Biochemist: Which surface of this HicA family toxin does the antibody Fv cover?

Structural biologist: Mainly an arginine-rich helical face, plus neighbouring loops and strands. All structures and binding effects here are computed, not measured.

Biochemist: The target is: MAKARQVRAALERDGWRLVRQTGSHRLYRKGEMTAVFAFHDREDIGRPMMARIARQFGYTLEELRRMV

The starting binder is: VH: EVQLVESGPALVKPTQTLTLTCSFSGFSLSSDDFSASWIRQPPGKALEWLALIDLFLGLDYITYSSSLKTRLTISKDTSKSQVVLTMTNMDPVDTATYYCARVGMVEETTQLYLDLWGRGTLVTVSS VL: QPVLTQPPSASGTPGQRVTISCSGSSSNIGRYGASWYQQVPGTAPKLLIYGNSERPSGVPDRFSGSKSATSASLAISGLQSEDEADYYCAAQDGRNPNVLVFGGGTKLTVL

Predicted starting complex, target first:
């Protein structure tokens, strides 16, 4: 279990840059890829949600968990 | 019993816009977790993936086949348990059986798979 | 070049074991695995194998799946006449995991 802020920080360390934010929806870019991170920083990110985030940002669950 | 049913026109003229609806029945949509895909198959040919809509906790993640993305739009109507595909500028080469499918995911690998398919609807594009 | 390559056909006699290959890459099958679909002529495809080797409810255990670093394999033991169908593998694209790709399909004939 990780906080959304920790997951977001891991994505940013791996090169994802915030391009636009509308409310809780953060649009990120890395190279030609884009993805939306739409979680409040204090939300707990469980395993099923972590897997969904991983896929949306181009990782396996294992890869993302190692980054967090 | 969970079912997906595709509906739409059987015949479309070249240049027209195709609109297909996938209706889900026998399944509770009380959760925000809902994922669907569209696939087509020209007569006698292989399956071709078209689009994914991945609904999770009020978020819509949409991905299209790169070769068709300028012609495709996918949307949802959760109150009707429906997913809608629109394809513009139809051509005779787009003649195919169109399927909708429910999407599952293996957590560890993030593998996507199509766990339930509709019966398909044949769309013929002819003048 | 197709992303996922399957033999166009396969055959066997009742009771035999048949395998169908799906060749991909380390970036698709190696990373995300593969799923398999059976399509009996005139019908919609149905899920046969997911998670590389998992069978959904109602799929007989004579169907099995496996993968390597770059490929996947579907095995059918105790071949029956009703297994005559087209078989498709699928995997996510290595450049975008939200894109699904099908193999070209394998027509299995039961002699």
């Amino acid at each position: 279990m990780a906080k959304a802020r920790q997951v977001r920080a891991a994505l940013e360390r791996d090169g994802w840059r915030l391009v636009r934010q509308t409310g809780s929806h953060r649009l990120y870019r890395k190279g030609e890829m884009t993805a939306v991170f739409a979680f409040h920083d204090r939300e707990d990110i469980g395993r099923p949600m972590m897997a969904r985030i991983a896929r949306q940002f181009g990782y396996t669950l294992e890869e993302l968990r190692r980054m967090v | 019993e969970v079912q997906l049913v595709e509906s739409g026109p059987a015949l479309v003229k070249p240049t027209q816009t195709l609109t297909l609806t996938c209706s889900f029945s026998g399944f509770s949509l009380s959760s925000d977790d809902f994922s669907a895909s569209w696939i087509r198959q020209p007569p006698g040919k292989a399956l071709e993936w078209l689009a994914l809509i991945d609904l999770f906790l009020g978020l819509d993640y949409i991905t299209y086949s790169s070769s068709l993305k300028t012609r495709l739009t996918i949307s949802k109507d959760t109150s009707k348990s429906q997913v809608v595909l629109t394809m513009t500028n139809m051509d005779p080469v787009d003649t195919a059986t169109y399927y909708c499918a429910r999407v599952g995911m293996v957590e560890e690998t993030t593998q996507l798979y199509l766990d339930l398919w509709g019966r398909g609807t044949l769309v013929t594009v002819s003048s | 070049q197709p992303v996922l390559t399957q033999p166009p056909s396969a055959s066997g006699t009742p009771g035999q074991r048949v395998t169908i290959s799906c060749s991909g890459s380390s970036s698709n099958i190696g990373r995300y695995g593969a799923s398999w679909y059976q399509q009996v002529p005139g019908t919609a495809p149905k899920l046969l194998i997911y998670g590389n080797s998992e069978r959904p409810s109602g799929v007989p255990d004579r169907f099995s799946g496996s993968k390597s670093a770059t490929s996947a394999s579907l095995a059918i033991s105790g071949l029956q006449s009703e297994d005559e169908a087209d078989y498709y593998c699928a995997a996510q694209d290595g450049r975008n995991p939200n894109v699904l790709v099908f193999g070209g399909g394998t027509k299995l004939t039961v002699l």

Numbering is sequential along each chain. HC and LC mark the binder's heavy and light chains; unmarked residues are the target's.

We begin with HC Y61W + HC L112S. HC Tyr61 hydrogen-bonds to Val36's backbone and touches Gln56; HC Leu112 rests against Arg55. Which should bind more tightly, variant or start?

Structural biologist: Neither; they are predicted to be equivalent, so the start stays. Tryptophan trades that bond for broader packing, and serine hydrogen-bonds to Arg55. Gains and losses may cancel.

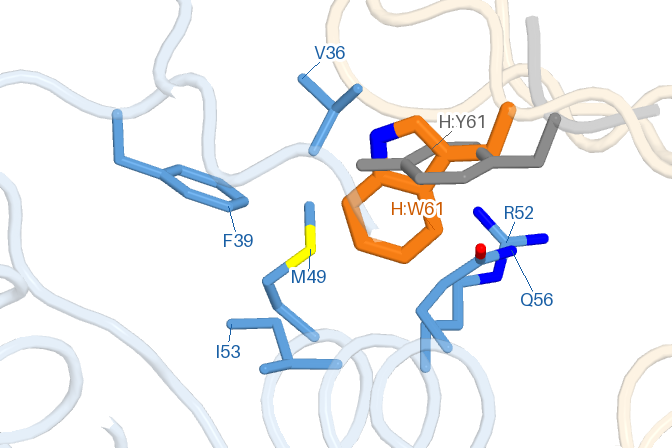
HC Y61W near Val36, Phe39 and Gln56, with the old side chain gray, the new orange and the target blue. Here and below, any dashes link polar atoms that lie close in one sampled model; some don't hold up in repeat predictions, and the text doesn't count them.

Biochemist: Next is HC D54I + LC R95T. HC Asp54 salt-bridges Arg52 and Arg55; LC Arg95 grazes Met33. Where does this variant stand?

Structural biologist: Far behind in predicted binding, with no reliable placement on the target. Losing the charge that pairs with those arginines is the likeliest cause.

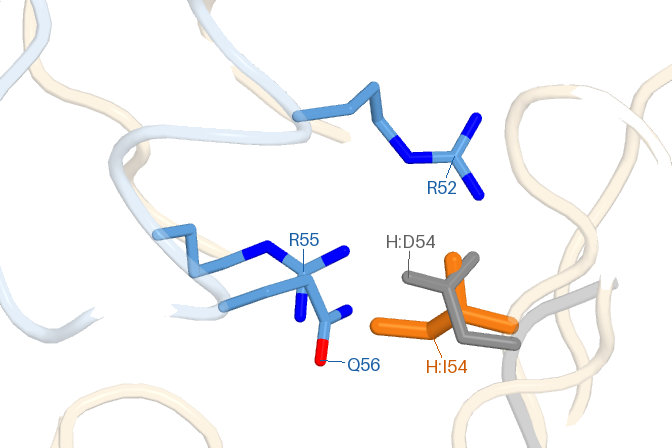
HC D54I laid onto the earlier pose, beside Arg52, Arg55 and Gln56.

Biochemist: Take HC S35E + HC L55P + HC T110V. HC Ser35 and HC Leu55 brush Arg52; HC Thr110 contacts Ala51, Arg55, Thr60 and Leu61. Is binding less effective?

Structural biologist: No, it is predicted to be more effective, making this the best design so far. Valine retains Arg55 contact and proline remains marginal. Glutamate adds a salt bridge to Arg55, plausibly the main gain.

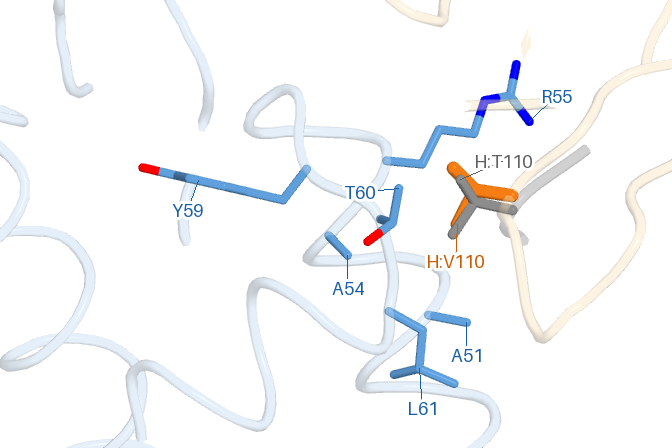
HC T110V near Ala51, Arg55, Thr60 and Leu61.

Biochemist: HC E35R + HC L59T + HC Y61F changes that glutamate, a leucine skimming His25, and the tyrosine against Val36 and Gln56. Does it hold on as well?

Structural biologist: No, far less well in the prediction. Phenylalanine loses Val36, and the new arginine sits near Arg52 and Arg55, probably turning attraction into repulsion.

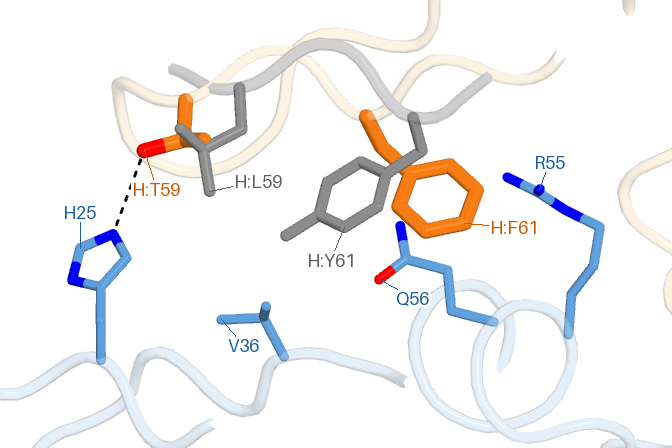
HC Y61F + HC L59T near His25, Val36 and Gln56.

Biochemist: In HC G104S + LC Y32F + LC E54K, only LC Tyr32 has a steady contact, Thr60. Which binds more tightly, this or the best design so far?

Structural biologist: The variant is predicted to, and we carry it forward. Phenylalanine keeps Thr60, and HC Val110 gains Thr60 and Leu61. The other replacements stay off the target, so any effect is presumably indirect.

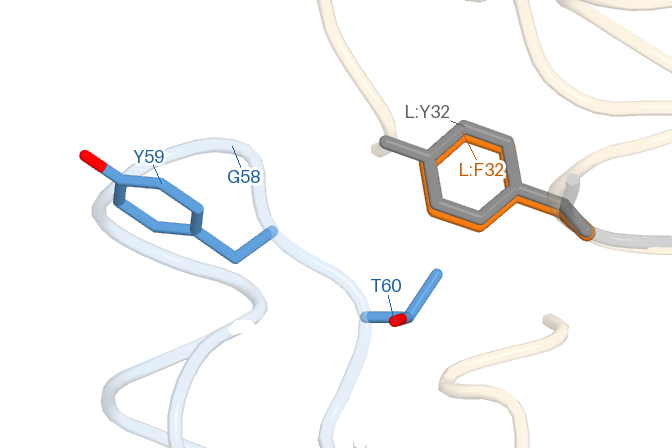
LC Y32F beside Gly58, Tyr59 and Thr60.

Biochemist: Where does HC L52P + HC L112V stand? HC Leu52 grazes Arg55, and HC Leu112 lies against it.

Structural biologist: Behind, by prediction. Valine still meets Arg55, but HC Asp54 loses its salt bridges, perhaps because proline distorts the nearby backbone.

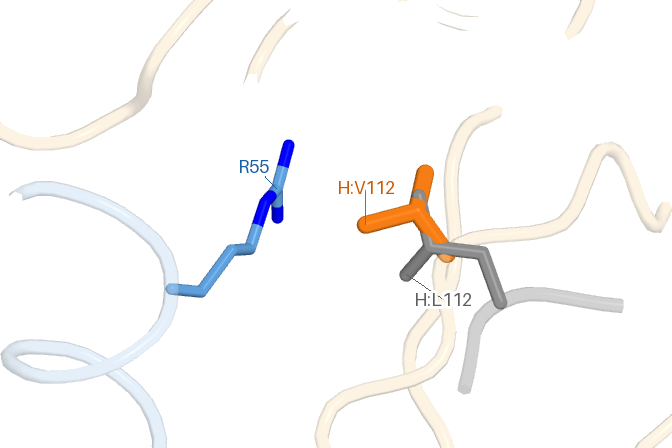
HC L112V beside Arg55.

Biochemist: HC L114F + LC Q92I replaces residues without steady target contacts. Does it weaken binding?

Structural biologist: No, predicted binding improves, giving a new best design so far. Neither new side chain engages the target, but HC Glu108 gains a backbone-to-backbone hydrogen bond with Leu61. They may reposition that loop.

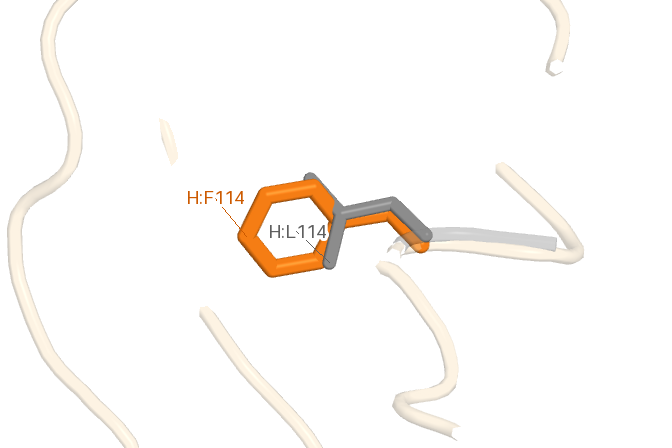
HC L114F, with no target residue close enough to draw.

Biochemist: Consider HC E35Q + HC F56M + HC E108Q. The glutamates engage Arg55 and Leu61's backbone respectively; HC Phe56 covers Met49, Arg52 and Gln56. Is the grip as good?

Structural biologist: No, the modelled grip is weaker. The partners persist, but position 35's salt bridge becomes a hydrogen bond. Less negative charge probably suits this basic face poorly.

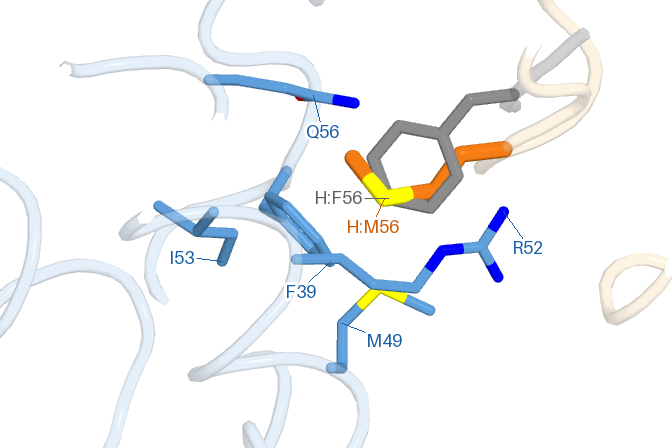
HC F56M near Met49, Arg52 and Gln56.

Biochemist: Now HC L59V + HC V110L + HC L112R. HC Leu59 skims His25, while HC Val110 and HC Leu112 both contact Arg55. Which design binds more tightly?

Structural biologist: The best design so far, by a wide predicted margin. The variant finds no dependable binding position. Arginine may repel Arg55, and the larger leucine may crowd it.

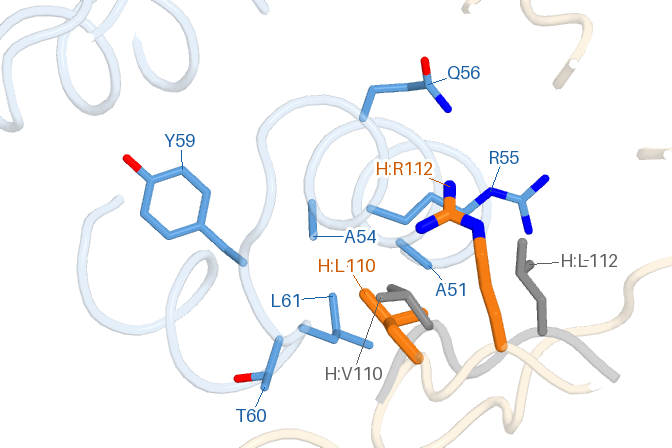
HC V110L + HC L112R near Ala51, Arg55 and Thr60.

Biochemist: Where does this round's HC D54E + HC P55D + HC V106T stand? Only HC Asp54 has steady contacts, with Arg52 and Arg55.

Structural biologist: It is predicted far behind. The new aspartate makes a backbone hydrogen bond with Arg52, but the longer glutamate bridges only Arg55, and HC Glu35 loses its bridge. Geometry apparently matters alongside charge.

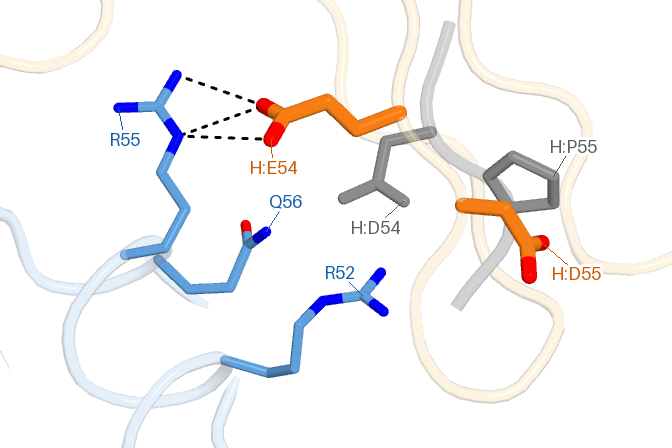
HC D54E + HC P55D near Arg52, Arg55 and Gln56.

Biochemist: HC E107L + HC E108Q + HC L112D replaces residues that respectively salt-bridge Arg47, bond to Leu61's backbone and touch Arg55. Is it less effective?

Structural biologist: Yes, computed binding falls. Leucine packs against Arg47, glutamine hydrogen-bonds to it, and aspartate bridges Arg55. These may not repay the lost Arg47 salt bridge.

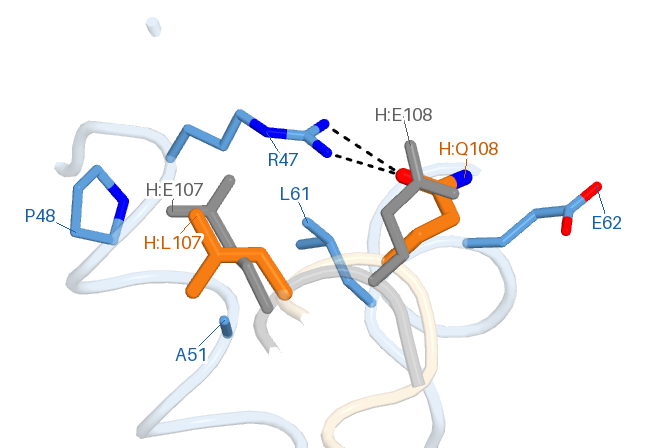
HC E107L + HC E108Q near Arg47, Pro48 and Leu61.

Biochemist: With HC Q111L + LC S53N, neither original residue steadily touches the target. Does the hold stay as good?

Structural biologist: Yes, about as good in the prediction, so the best design so far stays. Both replacements also remain clear of the target, which probably explains it.

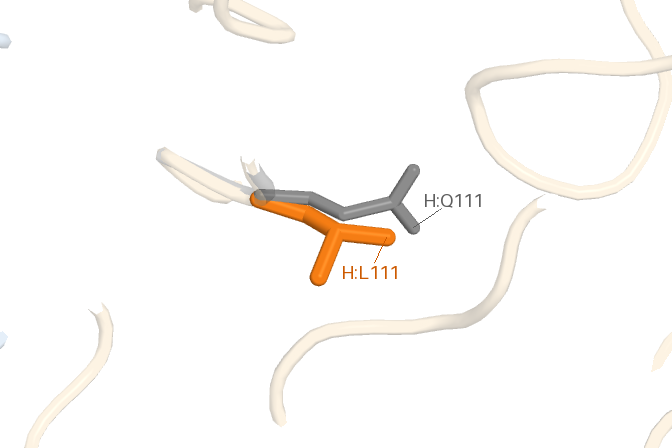
HC Q111L, with no target residue close enough to draw.

Biochemist: Then HC F56Y + LC R95F + LC N98Y. HC Phe56 covers Met49, Arg52 and Gln56, LC Arg95 brushes Gly58, and LC Asn98 hydrogen-bonds to Arg55's side chain and backbone. Which design binds more tightly?

Structural biologist: The best design so far is predicted much tighter. Both tyrosines form hydrogen bonds, but the Met49 packing and the Arg55 backbone bond disappear. The added bulk may fit poorly.

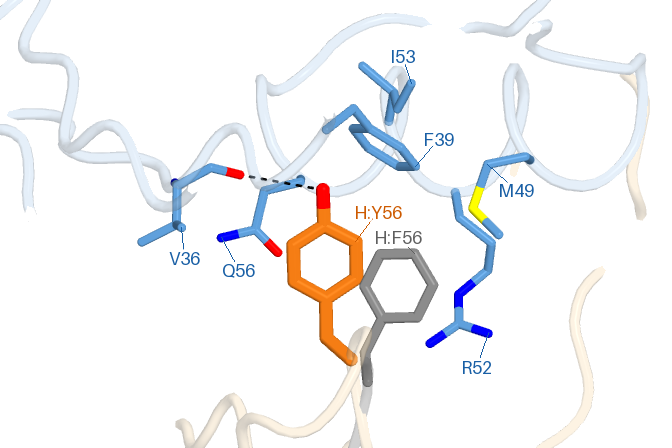
HC F56Y near Val36, Met49, Arg52 and Gln56.

Biochemist: Where does HC L57Y + HC L59V + HC T109N stand? HC Leu57 contacts Phe39, HC Leu59 grazes His25, and HC Thr109 grazes Thr60.

Structural biologist: Behind in predicted binding. Tyrosine keeps Phe39 and valine gains Val36, while HC Glu107 loses packing against Arg47. The contacts offer no clear explanation.

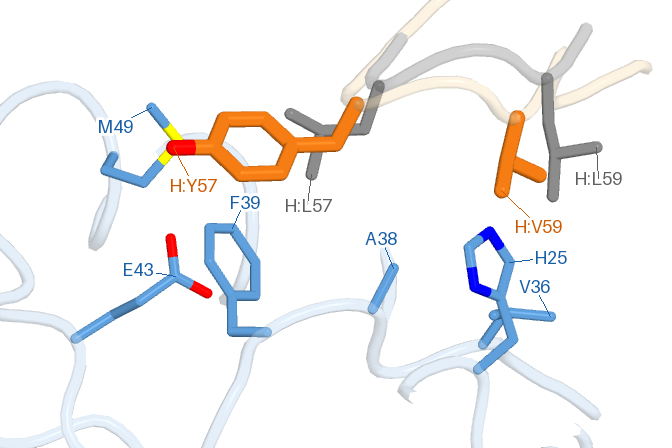
HC L57Y + HC L59V near His25, Val36 and Phe39.

Biochemist: And LC R31Y + LC F32W? LC Arg31 salt-bridges Glu63 and bonds to Gly58's backbone; LC Phe32 touches Tyr59 and Thr60. Is binding less effective?

Structural biologist: Yes, it is expected to be. Tryptophan shifts toward Gly58, and tyrosine hydrogen-bonds to Glu63, probably a poor substitute for charge pairing.

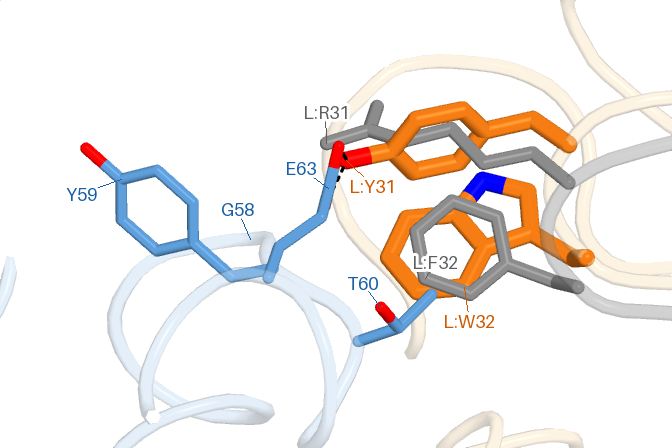
LC R31Y + LC F32W near Gly58, Tyr59, Thr60 and Glu63.

Biochemist: Which design is best overall, and what does this target want?

Structural biologist: It carries HC S35E + L55P + G104S + T110V + L114F and LC Y32F + E54K + Q92I, and is predicted to bind far better than the start: VH: EVQLVESGPALVKPTQTLTLTCSFSGFSLSSDDFEASWIRQPPGKALEWLALIDPFLGLDYITYSSSLKTRLTISKDTSKSQVVLTMTNMDPVDTATYYCARVSMVEETVQLYFDLWGRGTLVTVSS VL: QPVLTQPPSASGTPGQRVTISCSGSSSNIGRFGASWYQQVPGTAPKLLIYGNSKRPSGVPDRFSGSKSATSASLAISGLQSEDEADYYCAAIDGRNPNVLVFGGGTKLTVL

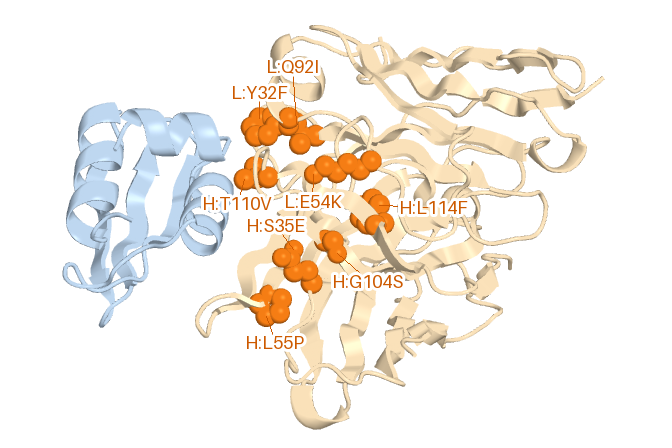
The final complex, target pale blue and binder pale orange, with changed side chains as orange spheres.

Replacements always came in groups, so individual roles are inferred. The predictions favor acidic HC Glu35 and Asp54 facing the Arg52 and Arg55 patch, HC Glu107 at Arg47, and basic LC Arg31 at Glu63. LC Asn98 supplies a small polar partner for Arg55. Hydrophobic packing comes from HC Phe56, Leu57, Tyr61, Met105, Val110 and Leu112, and LC Phe32 and Pro97. The predictions discourage positive charge beside Arg55, neutralizing the salt bridges, lengthening HC Asp54, and proline at HC position 52.